The target was an archaeal HTH DtxR-type domain-containing protein: MKLKITPRKEDYLRAIYRITKEKGYARVRDIAKELEKKPSSVVEMVRKLQAEGYVNYEKYGGVTLTPKGKEVAEIIEMRYYTFLKLLRLILVPEDIALKDAHVLEHMLDPKTTLQFIRLVEFLETRFQNFEEEFSAYCRRKSHGLVHGTL

The starting design was a 94-residue minibinder: GEEEEIIRDARAELRAGRELVAEVDRTGSSTPESVDGARETAKLNAQFEYFLENMEDKSPEVQELIDQLRAGKKEAERVLRDAQRRRAASGASD

Computed backbone of the complex, before any changes:
């Protein structure tokens, strides 16, 4: 499927969203630091995003989201956060969960992504002690492995 | 193939979400289930809207579906806010 907004553009929109939510505007330097990109690469992408109607960029000033850009960025952030919540629920360490949520959000079929949104909502609302039960399950499996039963 | 399956799934979610949101709105329910259902509907409509919007070549039928999903998201969010307000108001004693 051909995509109008590529994974690379999604990463920029999400970074800009998080920075602007905190500081009101995003500096090229802040975006570059968050995405681990050169400032020149950031400027090039921000100009593309501006031409496409997602951001406002002043050459020596800051970057802000247009209303369209903010709406899109919120959806992208929700998707990322869904995968982050999922990984935390299955006891993935925070630094790994942050990295792998990024991988999952770009690599999965839309149908898989939608089912994970449903799953996370289900686990958080209908299975409030999931983490406790899953942790206990994992400890029991570890004890089983120590006894060498398989 | 892939695009047609996404469109089919989007229509199914729109239908299911409308039914749930209308029921919550009609009854004035503020149960955890109603709040969670409205929230989920808003999230799923938003995500389907994004997937369809991100397609390069869209038929008029797909454009109409995008509009309906956008409206469905807004309605679910309104109903969610109303349910949350009712829930907060009912928890005032002790």
């Amino acid at each position: 499927m051909k995509l109008k907004i590529t994974p690379r553009k999604e990463d920029y929109l999400r970074a800009i969203y998080r920075i602007t939510k905190e500081k009101g505007y995003a500096r090229v330097r802040d975006i570059a630091k968050e995405l681990e990109k050169k400032p020149s690469s950031v400027v090039e992408m921000v100009r593309k995003l501006q031409a496409e109607g997602y951001v406002n960029y002043e050459k020596y000033g800051g970057v802000t989201l247009t209303p369209k850009g903010k709406e899109v960025a919120e959806i992208i952030e929700m998707r990322y956060y869904t995968f982050l919540k999922l990984l935390r629920l299955i006891l993935v360490p925070e630094d790994i969960a942050l990295k792998d949520a990024h991988v999952l959000e770009h690599m999965l079929d839309p149908k898989t992504t939608l089912q994970f949104i449903r799953l996370v909502e289900f686990l958080e609302t209908r299975f409030q002690n999931f983490e406790e039960e899953f942790s206990a399950y994992c400890r029991r499996k570890s004890h089983g492995l120590v006894h060498g039963t398989l | 193939g892939e695009e047609e399956e996404i469109i089919r799934d989007a229509r199914a979610e729109l239908r299911a979400g409308r039914e749930l949101v209308a029921e919550v709105d009609r009854t004035g329910s503020s149960t955890p289930e109603s709040v969670d259902g409205a929230r989920e509907t808003a999230k799923l409509n938003a995500q389907f809207e994004y997937f369809l919007e991100n397609m390069e070549d869209k038929s008029p039928e797909v454009q109409e579906l995008i509009d309906q999903l956008r409206a469905g998201k807004k309605e679910a969010e309104r109903v969610l806010r109303d349910a949350q307000r009712r829930r907060a108001a009912s928890g005032a004693s002790d």

The site comprised helical target residues at Glu10, from Glu71 to Lys85 and from Pro110 to Arg126, together with loop residues including Lys2 to Ile5 and Gln128. All structures and binding outcomes below were computed, and none was measured. Each binder mutant was compared with the parent, meaning the best design up to that point.

E40W replaced Glu40 in binder helix 2. Its contacts were unknown because the starting design could not be placed reliably on the target. The replacement was predicted to be neutral, and placement remained uncertain with the large aromatic side chain.

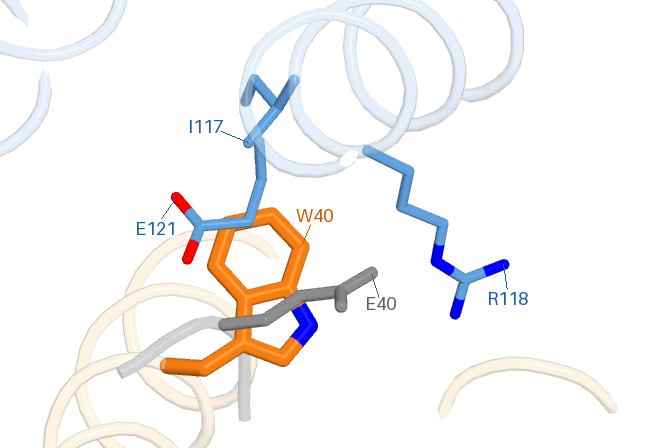
E40W is shown with the old side chain in gray, the new one in orange, and target Ile117, Arg118 and Glu121 in blue. These views use one predicted model apiece and draw its polar contacts as dashes; only those that persist from model to model count as bonds in the text.

Y50I exchanged Tyr50 of helix 2, also without known partners, for a branched aliphatic residue. It was predicted to be deleterious. No dependable pose emerged, so a need for the ring or its hydroxyl could only be conjectured.

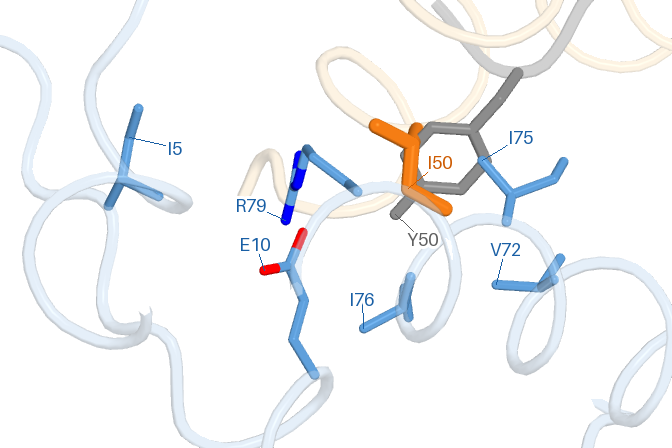
Y50I is shown with target Ile5, Glu10, Val72, Ile75, Ile76 and Arg79.

L44A/F51L shrank two hydrophobic residues of helix 2 whose contacts were unresolved. The prediction for the pair was neutral. Leu51 rested against target Pro110, while Ala44 made no consistent contact, and neither replacement was kept.

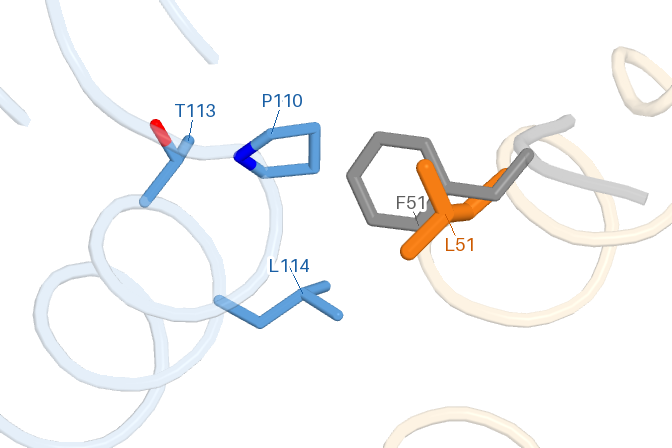
F51L is shown with target Pro110, Thr113 and Leu114.

E5L removed the charge of Glu5 in helix 1, which had no assigned partner. A deleterious effect was predicted. The carboxylate may have been useful, but the complex was too uncertain to show how.

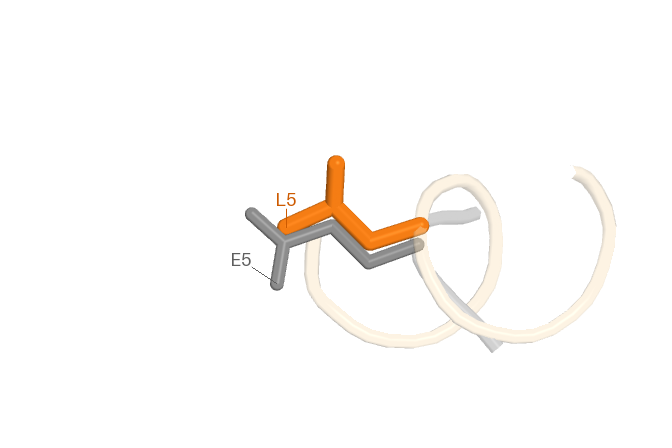
E5L is shown with the old binder overlaid on the new pose and no target residue near enough to draw.

Y50T returned to Tyr50, retaining a hydroxyl on a much shorter side chain. This too was predicted to be deleterious and gave no reliable pose. Together with Y50I, it suggested that tyrosine's reach mattered, or that β-branched residues suited this helix poorly.

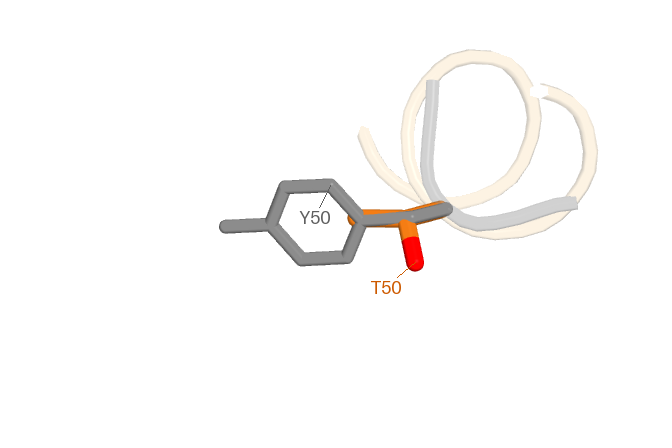
Y50T is shown with the old binder overlaid on the new pose and no target residue within drawing range.

Q47D put a shorter, acidic residue in place of Gln47, another helix 2 residue with undefined contacts. The change was predicted to be deleterious. The binding geometry stayed unresolved, though aspartate's low helix propensity offered one possible cause.

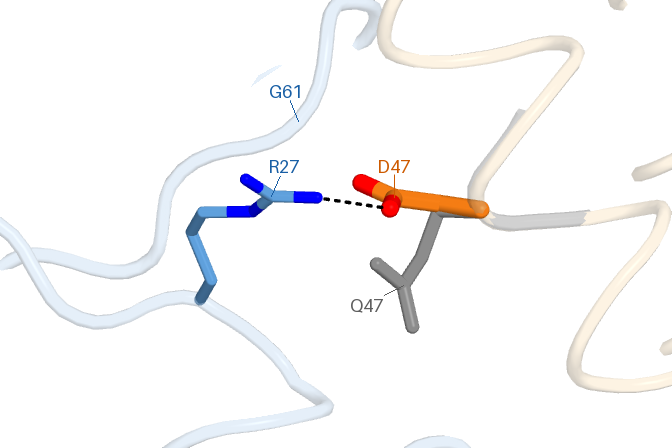
Q47D is shown with target Arg27 and Gly61, the old binder overlaid on the new pose.

E2Q/E56D neutralized Glu2 in helix 1 and shortened Glu56 in a loop, neither having established contacts. These conservative replacements were predicted to be neutral, and the binder still lacked a well-defined position.

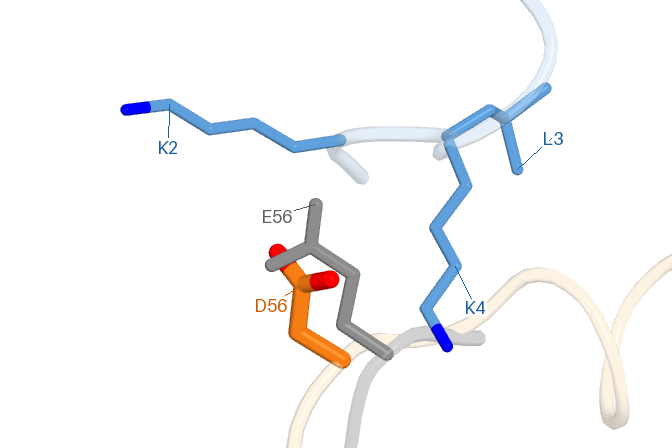
E56D is shown with target Lys2, Leu3 and Lys4.

E40L, again made in the starting design, gave position 40 an aliphatic side chain. It was predicted to be strongly beneficial, and the mutant became the parent. In a now well-defined complex, Leu40 packed against target Arg118 and Glu121. Leucine probably covered their aliphatic stems where glutamate would have been repelled by Glu121. Because tryptophan had also removed the charge, without benefit, size and shape appeared to matter as well.

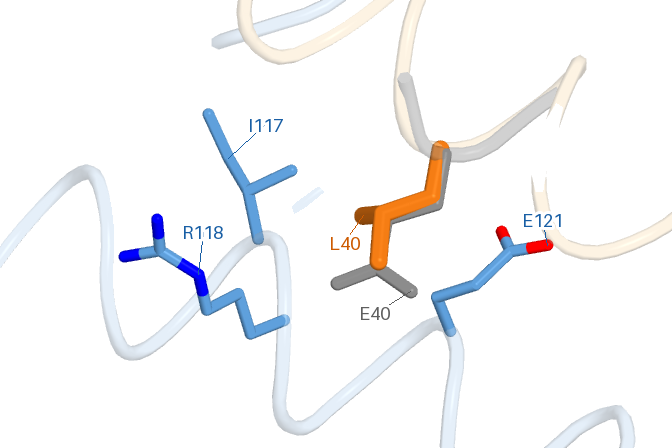
E40L is shown with target Ile117, Arg118 and Glu121.

L44D/K58W altered Leu44, which lay against target Ile117 and Arg118, and loop residue Lys58, which sat near the similarly charged target Lys4. The pair was predicted to be strongly deleterious, and the binder could no longer be placed reliably. Forcing a carboxylate into a hydrophobic contact was a likely cause, although Trp58 may have contributed.

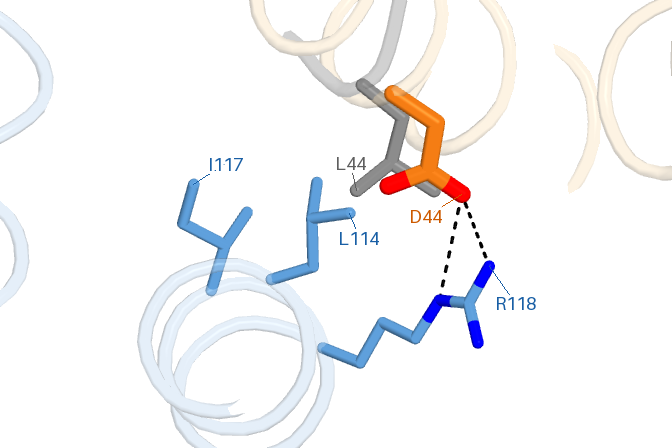
L44D is shown with target Leu114, Ile117 and Arg118.

E33K reversed the charge of Glu33 in helix 2, which only grazed target Arg126. The predicted effect was neutral. Lys33 sat near the arginine's positive charge, binder Asp9 lost a salt bridge to target Lys111, and binder Tyr50 lost contact with target Ile76. These changes apparently cost little.

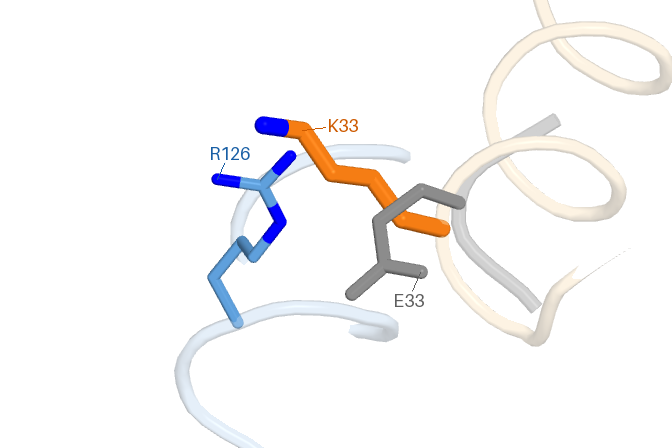
E33K is shown with target Arg126.

D36A/E56D changed Asp36 of helix 2, which touched target Thr125 and lay close to the acidic Glu121, and Glu56, which leaned on target Lys2. The combination was predicted to be neutral. Ala36 kept the threonine contact without the repulsion, while Asp56 scarcely reached the lysine. Both effects may have been small, or they may have cancelled.

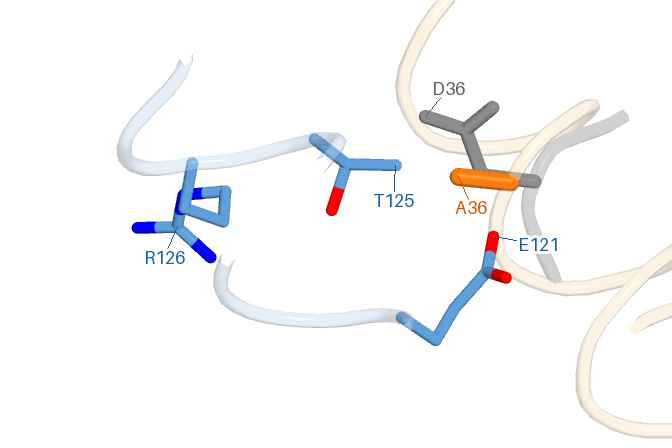
D36A is shown with target Glu121, Thr125 and Arg126.

E3V/A46F replaced Glu3 of helix 1, in marginal contact with target Met1, and Ala46 of helix 2, seated on target Ile75. It was predicted to be deleterious. Val3 packed against target Met1 and Phe46 against target Glu71, Glu74, Ile75 and Met78, but binder Tyr50 lost its packing against target Ile5, Glu10 and Ile76. The phenyl ring may have wedged the helix away, though it was not tested alone.

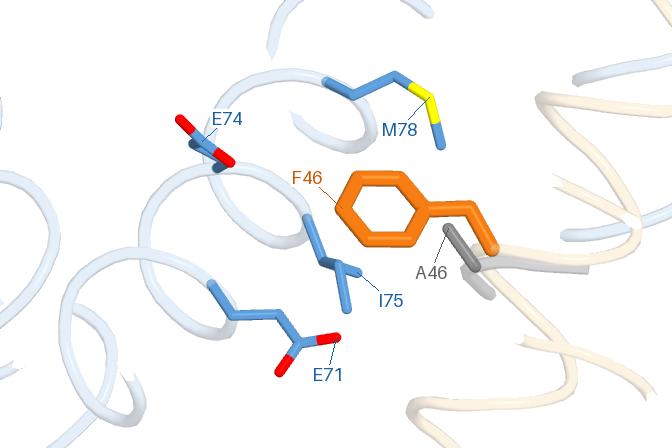
A46F is shown with target Glu71, Glu74, Ile75 and Met78.

F51D/E53L changed two helix 2 residues: Phe51, which covered target Pro110, Thr113 and Leu114, and Glu53, which brushed target Lys4. The pair was predicted to be beneficial and was carried forward. Asp51 made only glancing contacts and Leu53 no consistent ones, which did not explain the gain. Elsewhere, binder Glu5, Gln47 and Arg70 gained contacts with target Lys111, Thr113 and Glu71, respectively, and binder Lys58 was no longer close to target Lys4. The binder may have settled differently, but neither replacement could be credited separately.

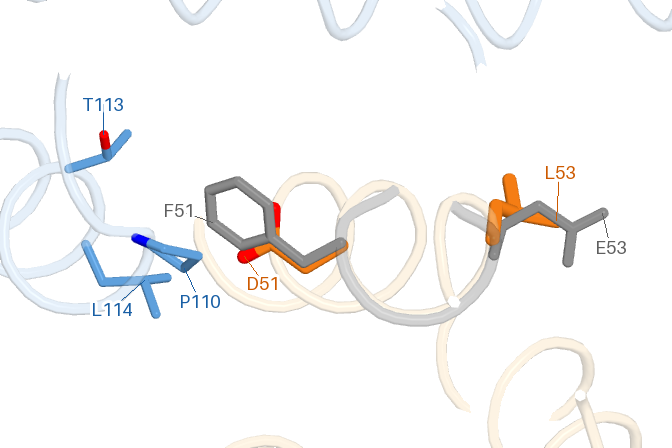
F51D/E53L is shown with target Pro110, Thr113 and Leu114.

D36G removed the side chain of Asp36, still beside target Glu121 and Thr125. A beneficial effect was predicted, making this mutant the parent. Gly36 hardly touched either residue. Relief of repulsion was plausible, yet alanine had removed the same charge without a gain. Glycine may have allowed a closer approach, although alanine had been tested with E56D and in an earlier parent.

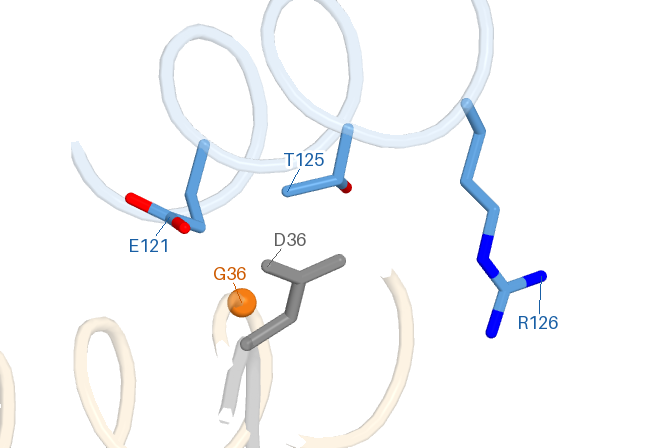
D36G is shown with target Glu121, Thr125 and Arg126.

P32R/E49I replaced Pro32, in light contact with target Thr125, and Glu49, farther along helix 2 near the acidic target Glu71. Predicted to be beneficial, the pair was retained. Arg32 packed against target Thr125 and Gln128 and hydrogen-bonded to the latter, while Ile49 met target Ile75. Binder Arg70 lost its packing against target Glu71, and binder Lys73 its salt bridge to it. The added contacts and reduced repulsion probably outweighed these losses, with each replacement's share unknown.

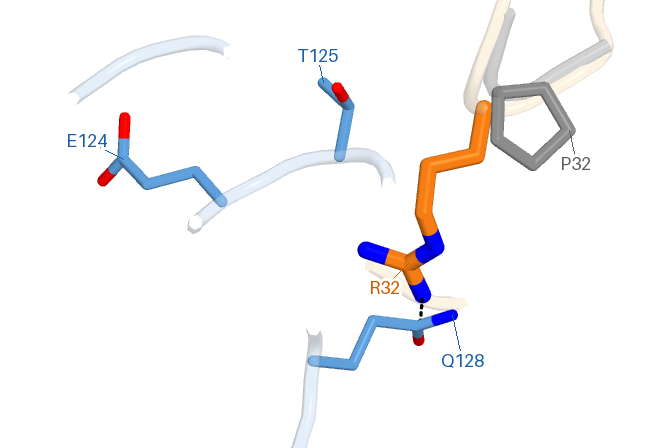
P32R is shown with target Glu124, Thr125 and Gln128.

E33K was repeated in this parent, where Glu33 lay against target Arg126. It was again predicted to be neutral. Lys33 preserved the packing despite the adjacent positive charge, suggesting that charge mattered little here.

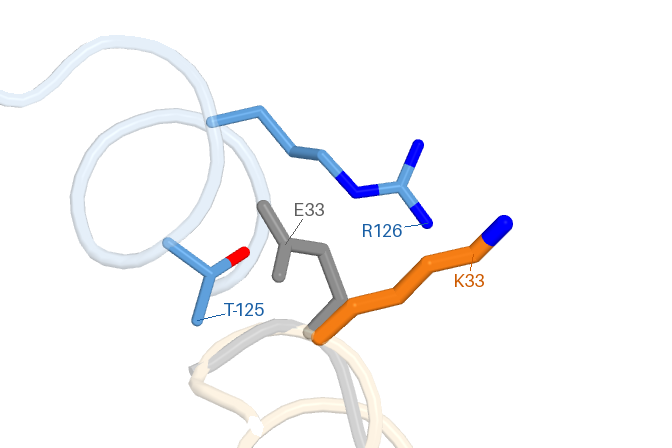
E33K is shown with target Thr125 and Arg126.

E56D alone shortened Glu56, which both packed and formed a salt bridge with target Lys2. The prediction was neutral, and the parent stood. Asp56 kept the packing but lost the bridge, which therefore seemed dispensable.

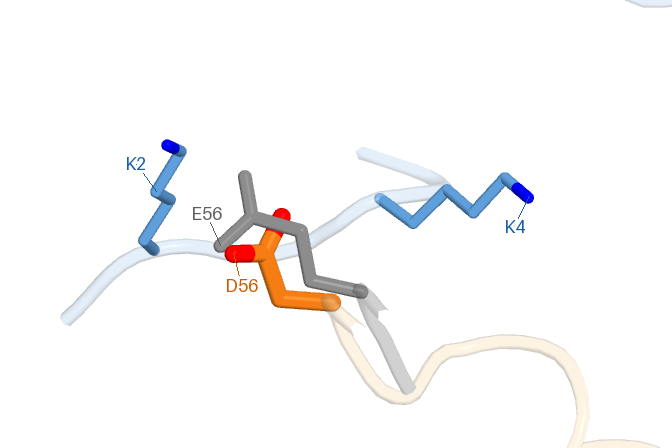
E56D is shown with target Lys2 and Lys4.

The best design, P32R/D36G/E40L/E49I/F51D/E53L, had a confidently modelled interface and was predicted to bind far better than the start: GEEEEIIRDARAELRAGRELVAEVDRTGSSTRESVGGARLTAKLNAQFIYDLLNMEDKSPEVQELIDQLRAGKKEAERVLRDAQRRRAASGASD

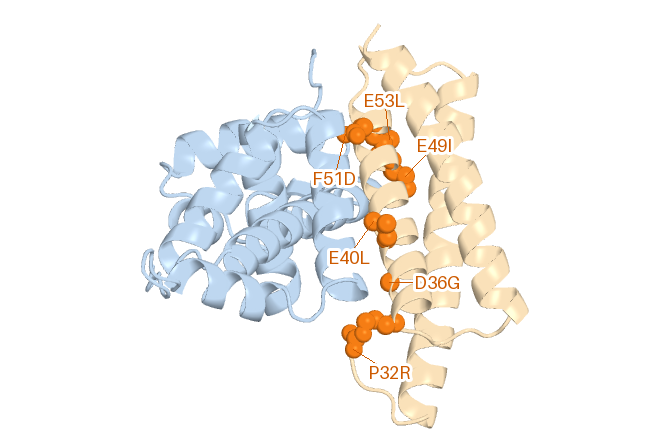
The whole final complex is shown with the target in pale blue, the binder in pale orange, and side chains that differ from the start as orange spheres.

Overall, the predictions favored an interface carried by binder helix 2. The clearest preference was for leucine at position 40, which joined binder Leu44 against target Ile117 and Arg118. Binder Gln47 and Phe48 covered target Leu114, a small Ala46 and an aliphatic Ile49 met target Ile75, and binder Tyr50 packed among target Ile5, Val72, Ile75 and Ile76 while hydrogen-bonding to Glu10. Binder Glu5 and Glu13 formed salt bridges with target Lys111 and Arg118, and binder Arg39 and Lys43 with target Glu121.

In the binder, the predictions also favored glycine at 36 and, as pairs, Arg32 with Ile49 and Asp51 with Leu53. They argued against acidic residues facing target Glu121, isoleucine or threonine at 50, aspartate at 47 and leucine at 5. On the evidence of double mutants only, they also disfavored aspartate at 44 and a bulky ring at 46.